A tyrosine, with its broad ring and hydroxyl tip, stands out among the arginines and glutamates on the helical surface that concerns us here. It belongs to our target, an antitoxin Xre/MbcA/ParS-like toxin-binding domain-containing protein from Salinarimonas ramus, of which this sequence may be just one domain.

Target: MARGVCGRLDVIRDKGMIPSADLAKIIDASPETVSRWRQGRAHPRPEAERMILQLEYVVEQLSGIYEPAEARLWLFSPQKLLDGATPVDAIRQGRIDDVRRLVDESRDGVYM

Starting nanobody: EVQLVESGGGLVQAGGSLRLSCVASGISSSIDYMAWYRQPPGNERDWVATILGDSTDYADSVKGRFTVSRDNAKNTLYLQMNSLEPEDTATYYCWDIFLFIWGQGTLVTVSS

Predicted starting complex, target first:
């Protein structure tokens, strides 16, 4: 039931194998800043909040077809359908719709 | 194109109430992943509340006084603000997290 920032960070860590230190690098925040978000002592700025929520969304979708280590690999690997960007890079660039389409195709391919 | 339009702001006495509306329009628009922010005069935007599907979260300064709700039939997000204080004076913005789209804002002024 952790619906606050802490709970979202836990999902990213557990289902995407992305601990706070890696998340800090992804969103250009300090580890101390991420720690404050986890503790509820601060709320992420809009750009950081966007990336946290979009990343949480993607790892939740991937958890139906990938183990956490596989989800992490997928997130950090260049993808032809993203013009060579990684899914993480695409999220940083505001390309969530492209990432969602790629997730949908990966899920469809597994069950087709 | 997706647009967000806030309304309902105005001048209100301390202790009073207002309800803000945010109407989302456009083919991909949805109100499942939304937030309210506010910008006090001369200050940075501050987070007020987030709604993610069935989950809501509030800044400590507004918890118990503000309530987010939505009407899916009207594609409208609401912010019910009760027990208003002069410190609540700000321009209030709705924000679509996945599309990274802000509304134009609606001004709330709370007089003492």

Numbering runs sequentially along each chain and follows no antibody scheme. Every structure here is computed, and every effect comes from a model's assessment of the interface, with nothing measured. The starting nanobody, our first running best, cannot be placed on the target with confidence.

## Variant 1: F98Y

For F98Y, predicted binding to the target is lower. The substitution adds a hydroxyl to a ring in the binder's CDR3. Neither version docks reliably, so no particular contact can be blamed.

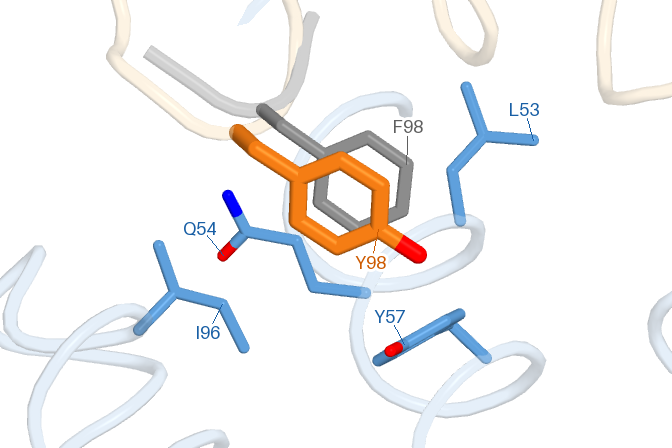
F98Y beside target L53, Q54, Y57 and I96, with the old side chain gray, the new one orange and target residues blue. These views use one predicted model apiece and draw its polar contacts as dashes; the text follows the consensus of the predictions, so the two can differ.

## Variant 2: D57N and I97G

The variant with D57N and I97G is predicted to bind worse than the running best. The binder loses a negative charge in CDR2 and a whole side chain in CDR3, where glycine also frees the backbone. Its placement remains uncertain, and the two effects cannot be separated.

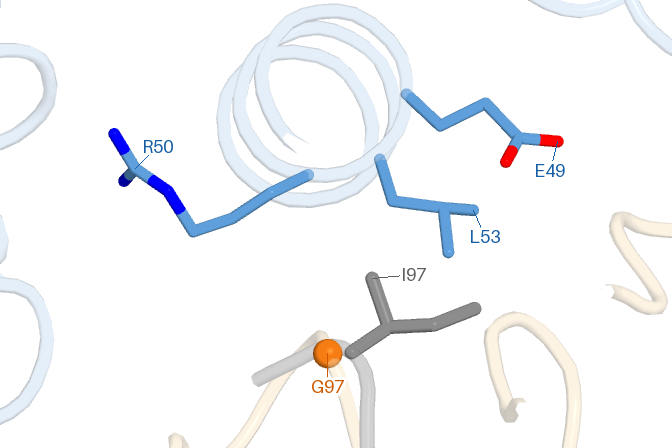
I97G with target E49, R50 and L53.

## Variant 3: Y33L

The Y33L mutant is expected to bind less avidly than the running best. Leucine keeps this CDR1 position hydrophobic but gives up both ring and hydroxyl. Without a dependable complex, we cannot tell which loss matters.

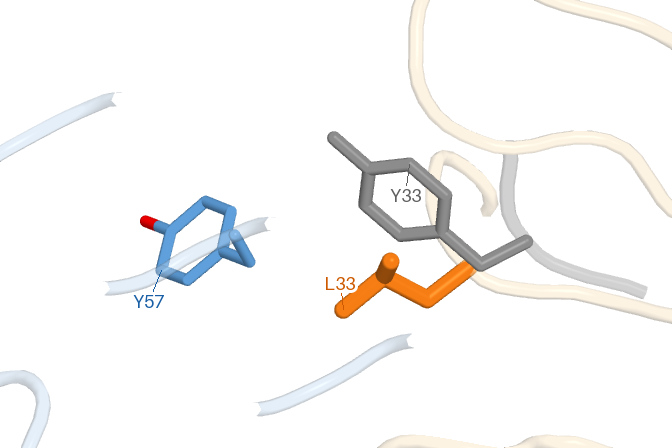
Y33L with target Y57.

## Variant 4: Y33F, D57S and F98Y

Modeled together, Y33F, D57S and F98Y appear to impair binding. In effect a hydroxyl moves from the binder's CDR1 to its CDR3, while CDR2 loses a carboxylate. F98Y is already unfavorable alone, but the unsettled pose leaves each substitution's share unknown.

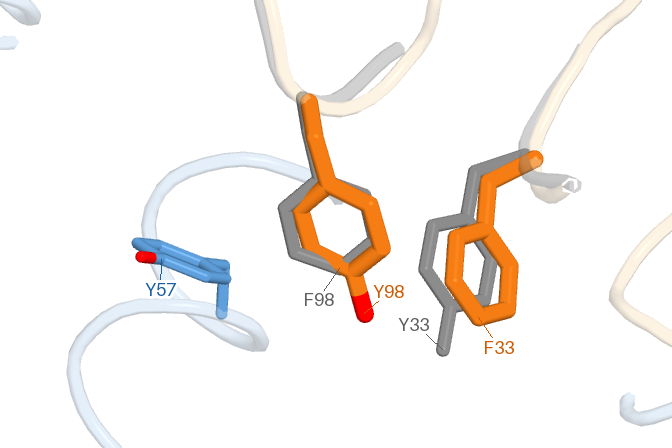
F98Y and Y33F near target Y57, with the old binder laid onto the new pose.

## Variant 5: Y33F

For Y33F alone, computed binding is lower. Only the hydroxyl goes, and leucine lacks it too, so that group may be useful at binder position 33. There is still no trustworthy pose in which to look for a partner.

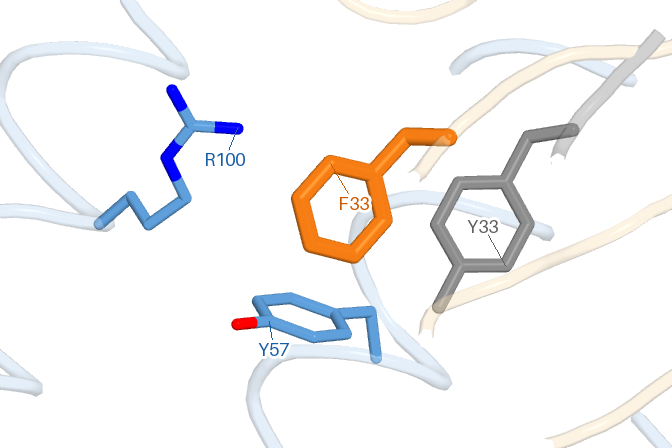
Y33F with target Y57 and R100.

## Variant 6: I97D

The I97D variant is predicted to bind worse. A branched hydrocarbon in CDR3 becomes a short acid, which is costly to bury without a compensating partner. Whether that happens here is unknown, since the binder finds no convincing position.

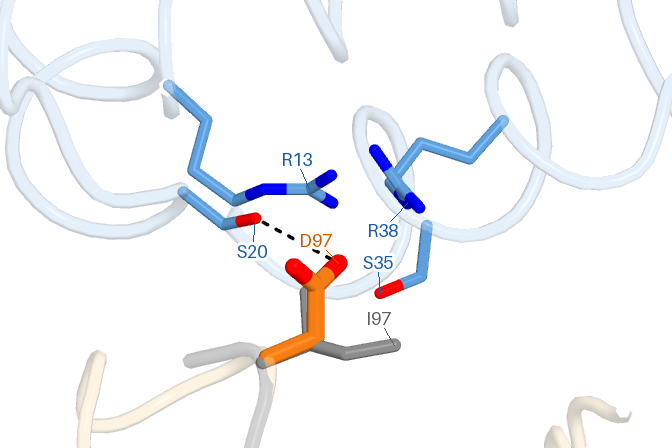
I97D with target R13, S20, S35 and R38, the old binder laid onto the new pose.

## Variant 7: F98R

The F98R mutant is expected to bind less avidly than the running best. A flexible, positive side chain replaces the CDR3 ring. Both single substitutions so far at binder position 98 add polarity and fare worse, which hints at a hydrophobic role, though the docking is too doubtful to show one.

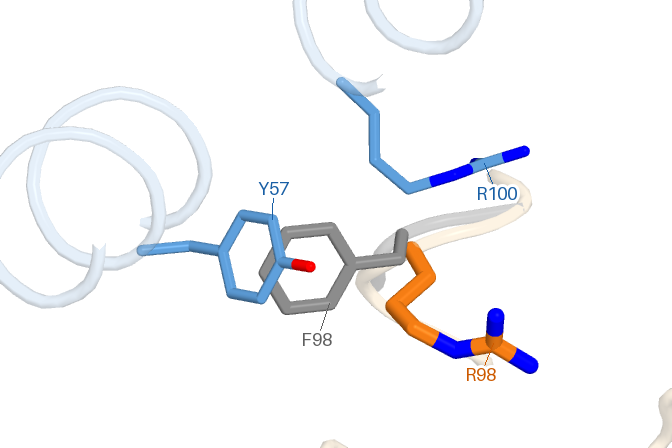
F98R with target Y57 and R100, the old binder laid onto the new pose.

## Variant 8: F98M and F100L

Here we model F98M with F100L, and the pair appears to weaken predicted binding. Both CDR3 positions stay hydrophobic but lose their aromatic rings. No reliable interface emerges, and either substitution could be responsible.

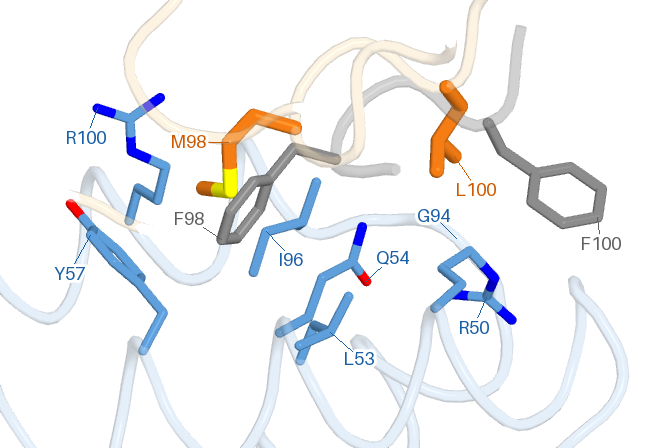
F98M and F100L with target R50, L53, Q54, Y57, G94, I96 and R100.

## Variant 9: Y33F, F98Y and F100T

For Y33F, F98Y and F100T together, predicted binding is lower. The first two are each unfavorable alone, so we learn little about the small, polar threonine at binder position 100. The orientation on the target is again unresolved.

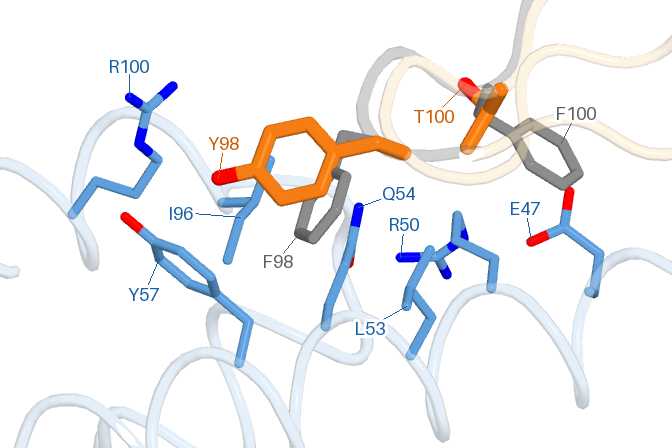
F98Y and F100T with target E47, R50, L53, Q54, Y57, I96 and R100.

## Variant 10: I97S

The I97S variant is predicted to bind better, and it becomes the running best. The model now places the binder with confidence, with its S97 just grazing target R50 and L53. So light a touch suggests that the gain comes from removing bulk and letting CDR3 settle against the helix. Smallness is not the whole story, because aspartate fares worse, as does glycine alongside D57N. Serine may suit by being small and uncharged without glycine's floppiness.

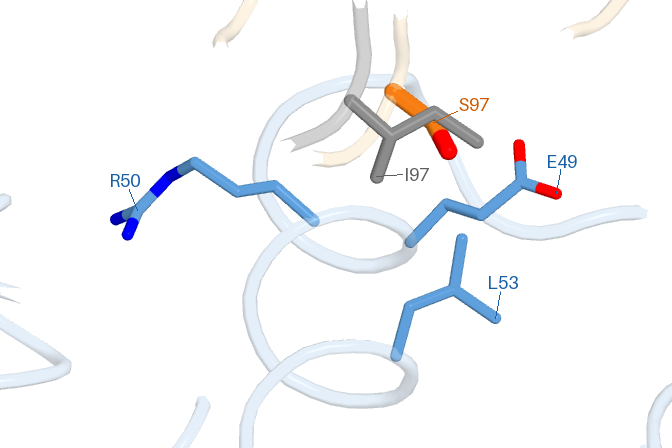
I97S with target E49, R50 and L53.

## Variant 11: F98V

The F98V mutant is expected to bind far less avidly than the running best. Binder F98 lies against target Q54, Y57, I96 and R100, and its backbone hydrogen-bonds to Q54. With valine, the reliable pose disappears. A short, branched side chain presumably cannot span this patch as the ring does. Given the earlier results with tyrosine and arginine, the position seems to want both reach and a nonpolar tip.

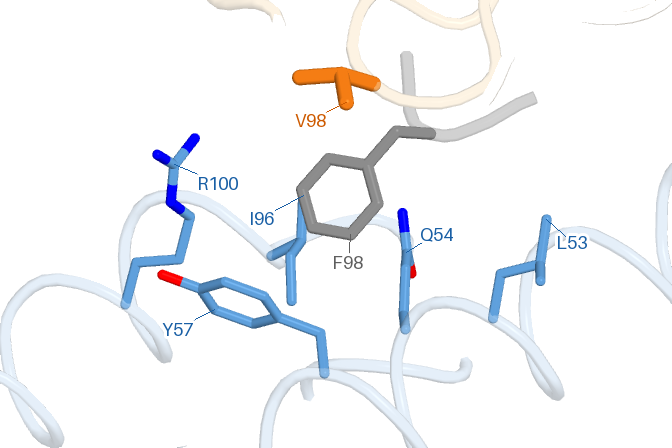
F98V with target L53, Q54, Y57, I96 and R100, the variant laid onto the earlier design's pose.

## Variant 12: Y33R, D57E and F100Y

Modeled as a set, Y33R, D57E and F100Y appear to impair binding severely. In the running best, binder Y33 brushes target Y57, binder D57 rests against target G4, and binder F100 covers target P46, E47 and R50. The variant cannot be docked with confidence. A new positive charge near an arginine-rich surface, a longer acid and an extra hydroxyl are all plausible culprits, and none is isolated.

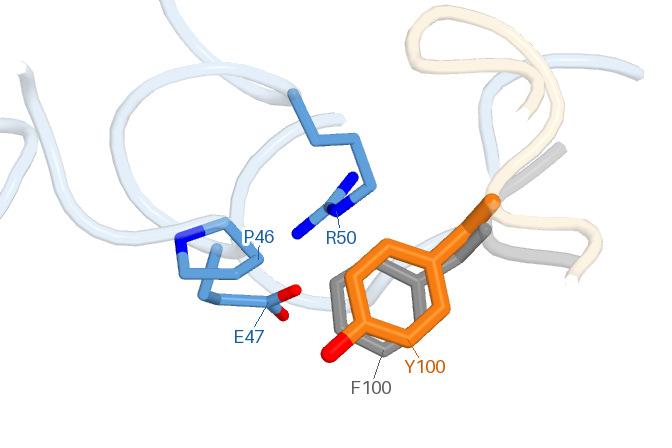
F100Y with target P46, E47 and R50.

## Variant 13: F100L

For F100L, predicted binding is higher, and the substitution is carried forward alongside I97S. Leucine keeps the contact with target R50 but gives up those with P46 and E47. Over in CDR2, binder D57 gains a hydrogen bond to the backbone of target G4 and a salt bridge with target R8. Shedding the ring may let the whole binder sit differently, trading local packing for polar contacts elsewhere.

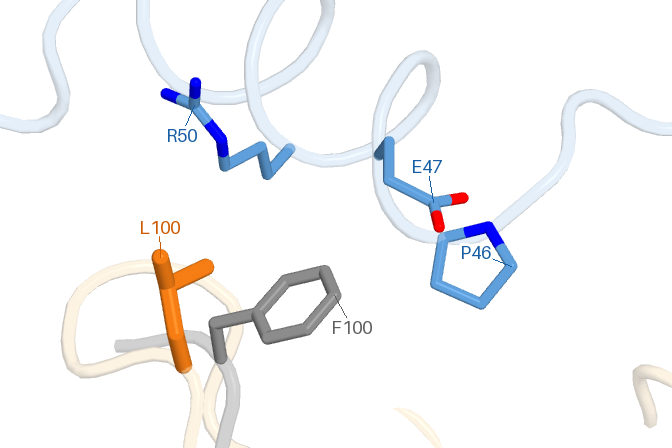
F100L with target P46, E47 and R50.

## Variant 14: T56D

The T56D variant is predicted to bind far worse. Binder T56, in CDR2, only skims target A2, yet with aspartate the pose becomes unreliable. That slight contact does not explain so large a loss. One possibility lies in the backbone: target A2 is in a strand, and threonine favors the extended shape needed to lie alongside one much more than aspartate does.

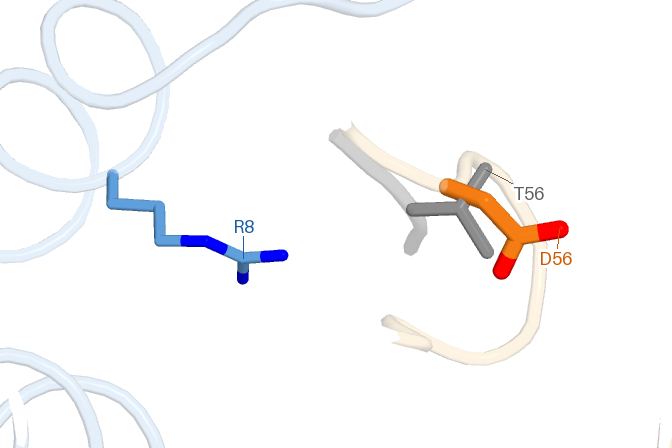
T56D with target R8, the variant laid onto the earlier design's pose.

## Variant 15: L52N and L100N

The mutant with L52N and L100N is expected to bind far more avidly than the running best, and it takes over that role. Binder L52 lies against target R8 and E56, an awkwardly charged setting for a hydrocarbon. Asparagine there hydrogen-bonds to E56 and touches target L53. Binder N100 keeps leucine's contact with target R50.

Meanwhile binder D57 loses its hydrogen bond to target G4 and its salt bridge with R8, and leans on target R3, so those polar links seem dispensable. The new bond to E56 is an attractive explanation for the gain, but neither asparagine is tested alone.

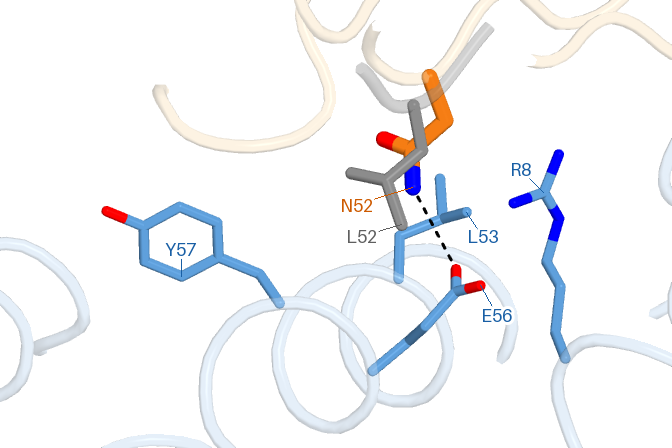
L52N with target R8, L53, E56 and Y57.

## Variant 16: D32Y

What we model here is D32Y, and it appears to leave predicted binding about the same. Neither side chain at this CDR1 position makes a lasting contact with the target, which fits its tolerance of so large a change. A salt bridge between binder E44 and target R45 disappears at no evident net cost. The running best stays as it is.

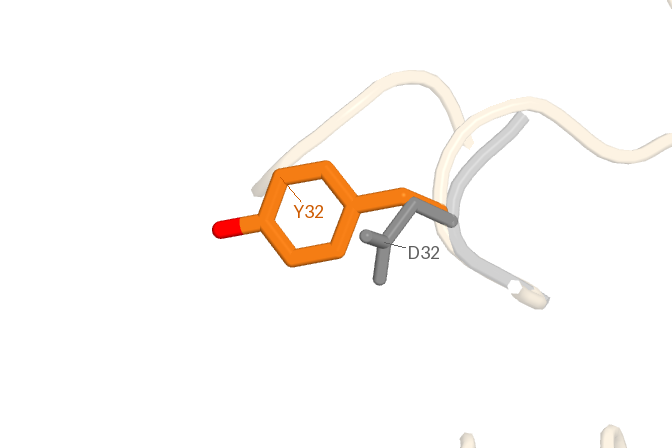
D32Y, with no target residue close enough to be drawn.

## Variant 17: S29E, S30R and D32Y

For S29E, S30R and D32Y together, computed binding is higher, and all three are carried forward. None of the original residues holds a steady contact. Afterward binder E29 just reaches target R100, a suitable charge match, while binder R30 and Y32 remain uninvolved.

The clearer changes are next door: binder I31 now nestles against target Y57 and R100, and binder Y33 meets target L53. In exchange, binder N52 leaves L53, and binder S55 loses a hydrogen bond to target R8. I infer that CDR1 shifts to bring its hydrophobic residues into play. Since D32Y alone is neutral, the gain probably needs at least one of the other two substitutions.

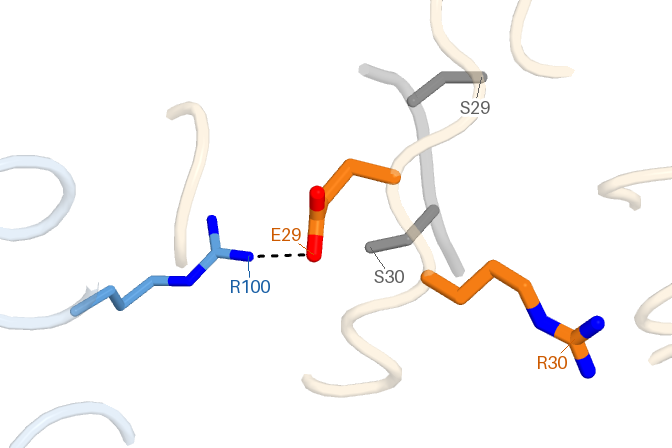
S29E and S30R with target R100, the old binder laid onto the new pose.

## Variant 18: I31L, T50S and F98L

The variant with I31L, T50S and F98L is predicted to bind far worse. Leucine at binder position 31 loses isoleucine's hold on target Y57 and R100. Binder T50 fits against target R8 and L53 and hydrogen-bonds to E49, whereas serine only brushes R8 and E49. Binder L98 still meets target Y57 and makes a backbone hydrogen bond to Q54, but lacks the ring's packing with Q54, I96 and R100.

CDR2 also comes loose: binder T56 loses its backbone hydrogen bonds with target M1 and R3, and binder D57 leaves R3. Each substitution looks conservative and each sheds contacts, so we cannot single one out.

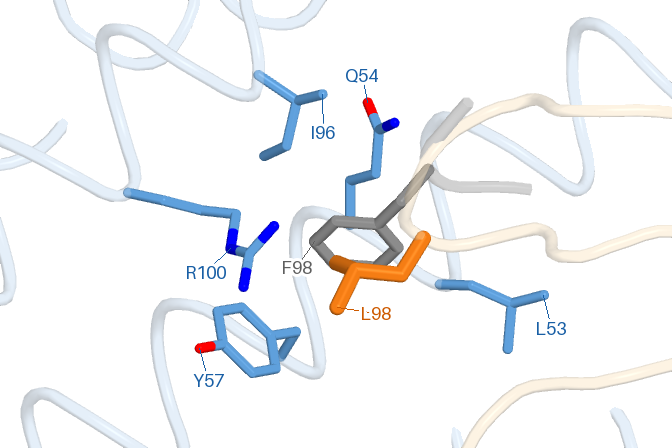
F98L with target L53, Q54, Y57, I96 and R100.

## The overall best and what the target wants

The best design is variant 17, which differs from the start by S29E, S30R, D32Y, L52N, I97S and F100N. It has a confidently modeled interface and is predicted to bind far better than the starting nanobody.

Final design: EVQLVESGGGLVQAGGSLRLSCVASGISERIYYMAWYRQPPGNERDWVATINGDSTDYADSVKGRFTVSRDNAKNTLYLQMNSLEPEDTATYYCWDSFLNIWGQGTLVTVSS

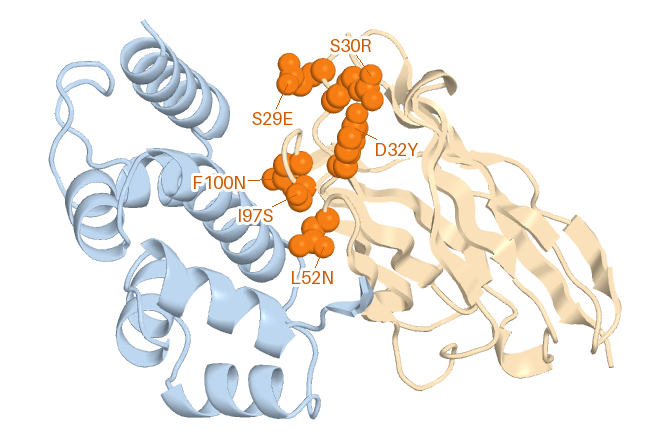
The whole final complex, with the target pale blue, the binder pale orange and the side chains that differ from the start as orange spheres.

The predictions favor hydrophobic cover around target Y57. Binder F98 reaches across target Q54, Y57, I96 and R100, and no replacement tried improves on it. Binder I31 and Y33 join in from CDR1, with the tyrosine also covering target L53. Farther along that helix, binder W95 lies across target P46, E49, R50 and L53. Framework residues complete this side: binder Y37 and W102 flank target P46, and binder W47 contacts and hydrogen-bonds to target H43.

The target's helical glutamates appear to want neutral hydrogen-bond donors, with binder Y37 and T50 serving target E49 and binder N52 serving target E56. The target's N-terminal strand offers backbone pairing through M1 and R3 to binder T56, where threonine is favored, with binder S55 and D57 resting alongside.

Within CDR3, the predictions prefer a small, uncharged serine at 97, close to target L53 and Q54, and something less bulky than phenylalanine at 100, beside target R50. They argue against aspartate at binder positions 56 or 97, shortening or adding polarity to F98, removing the hydroxyl of Y33, and changing I31, T50 and F98 together, however mild those substitutions look.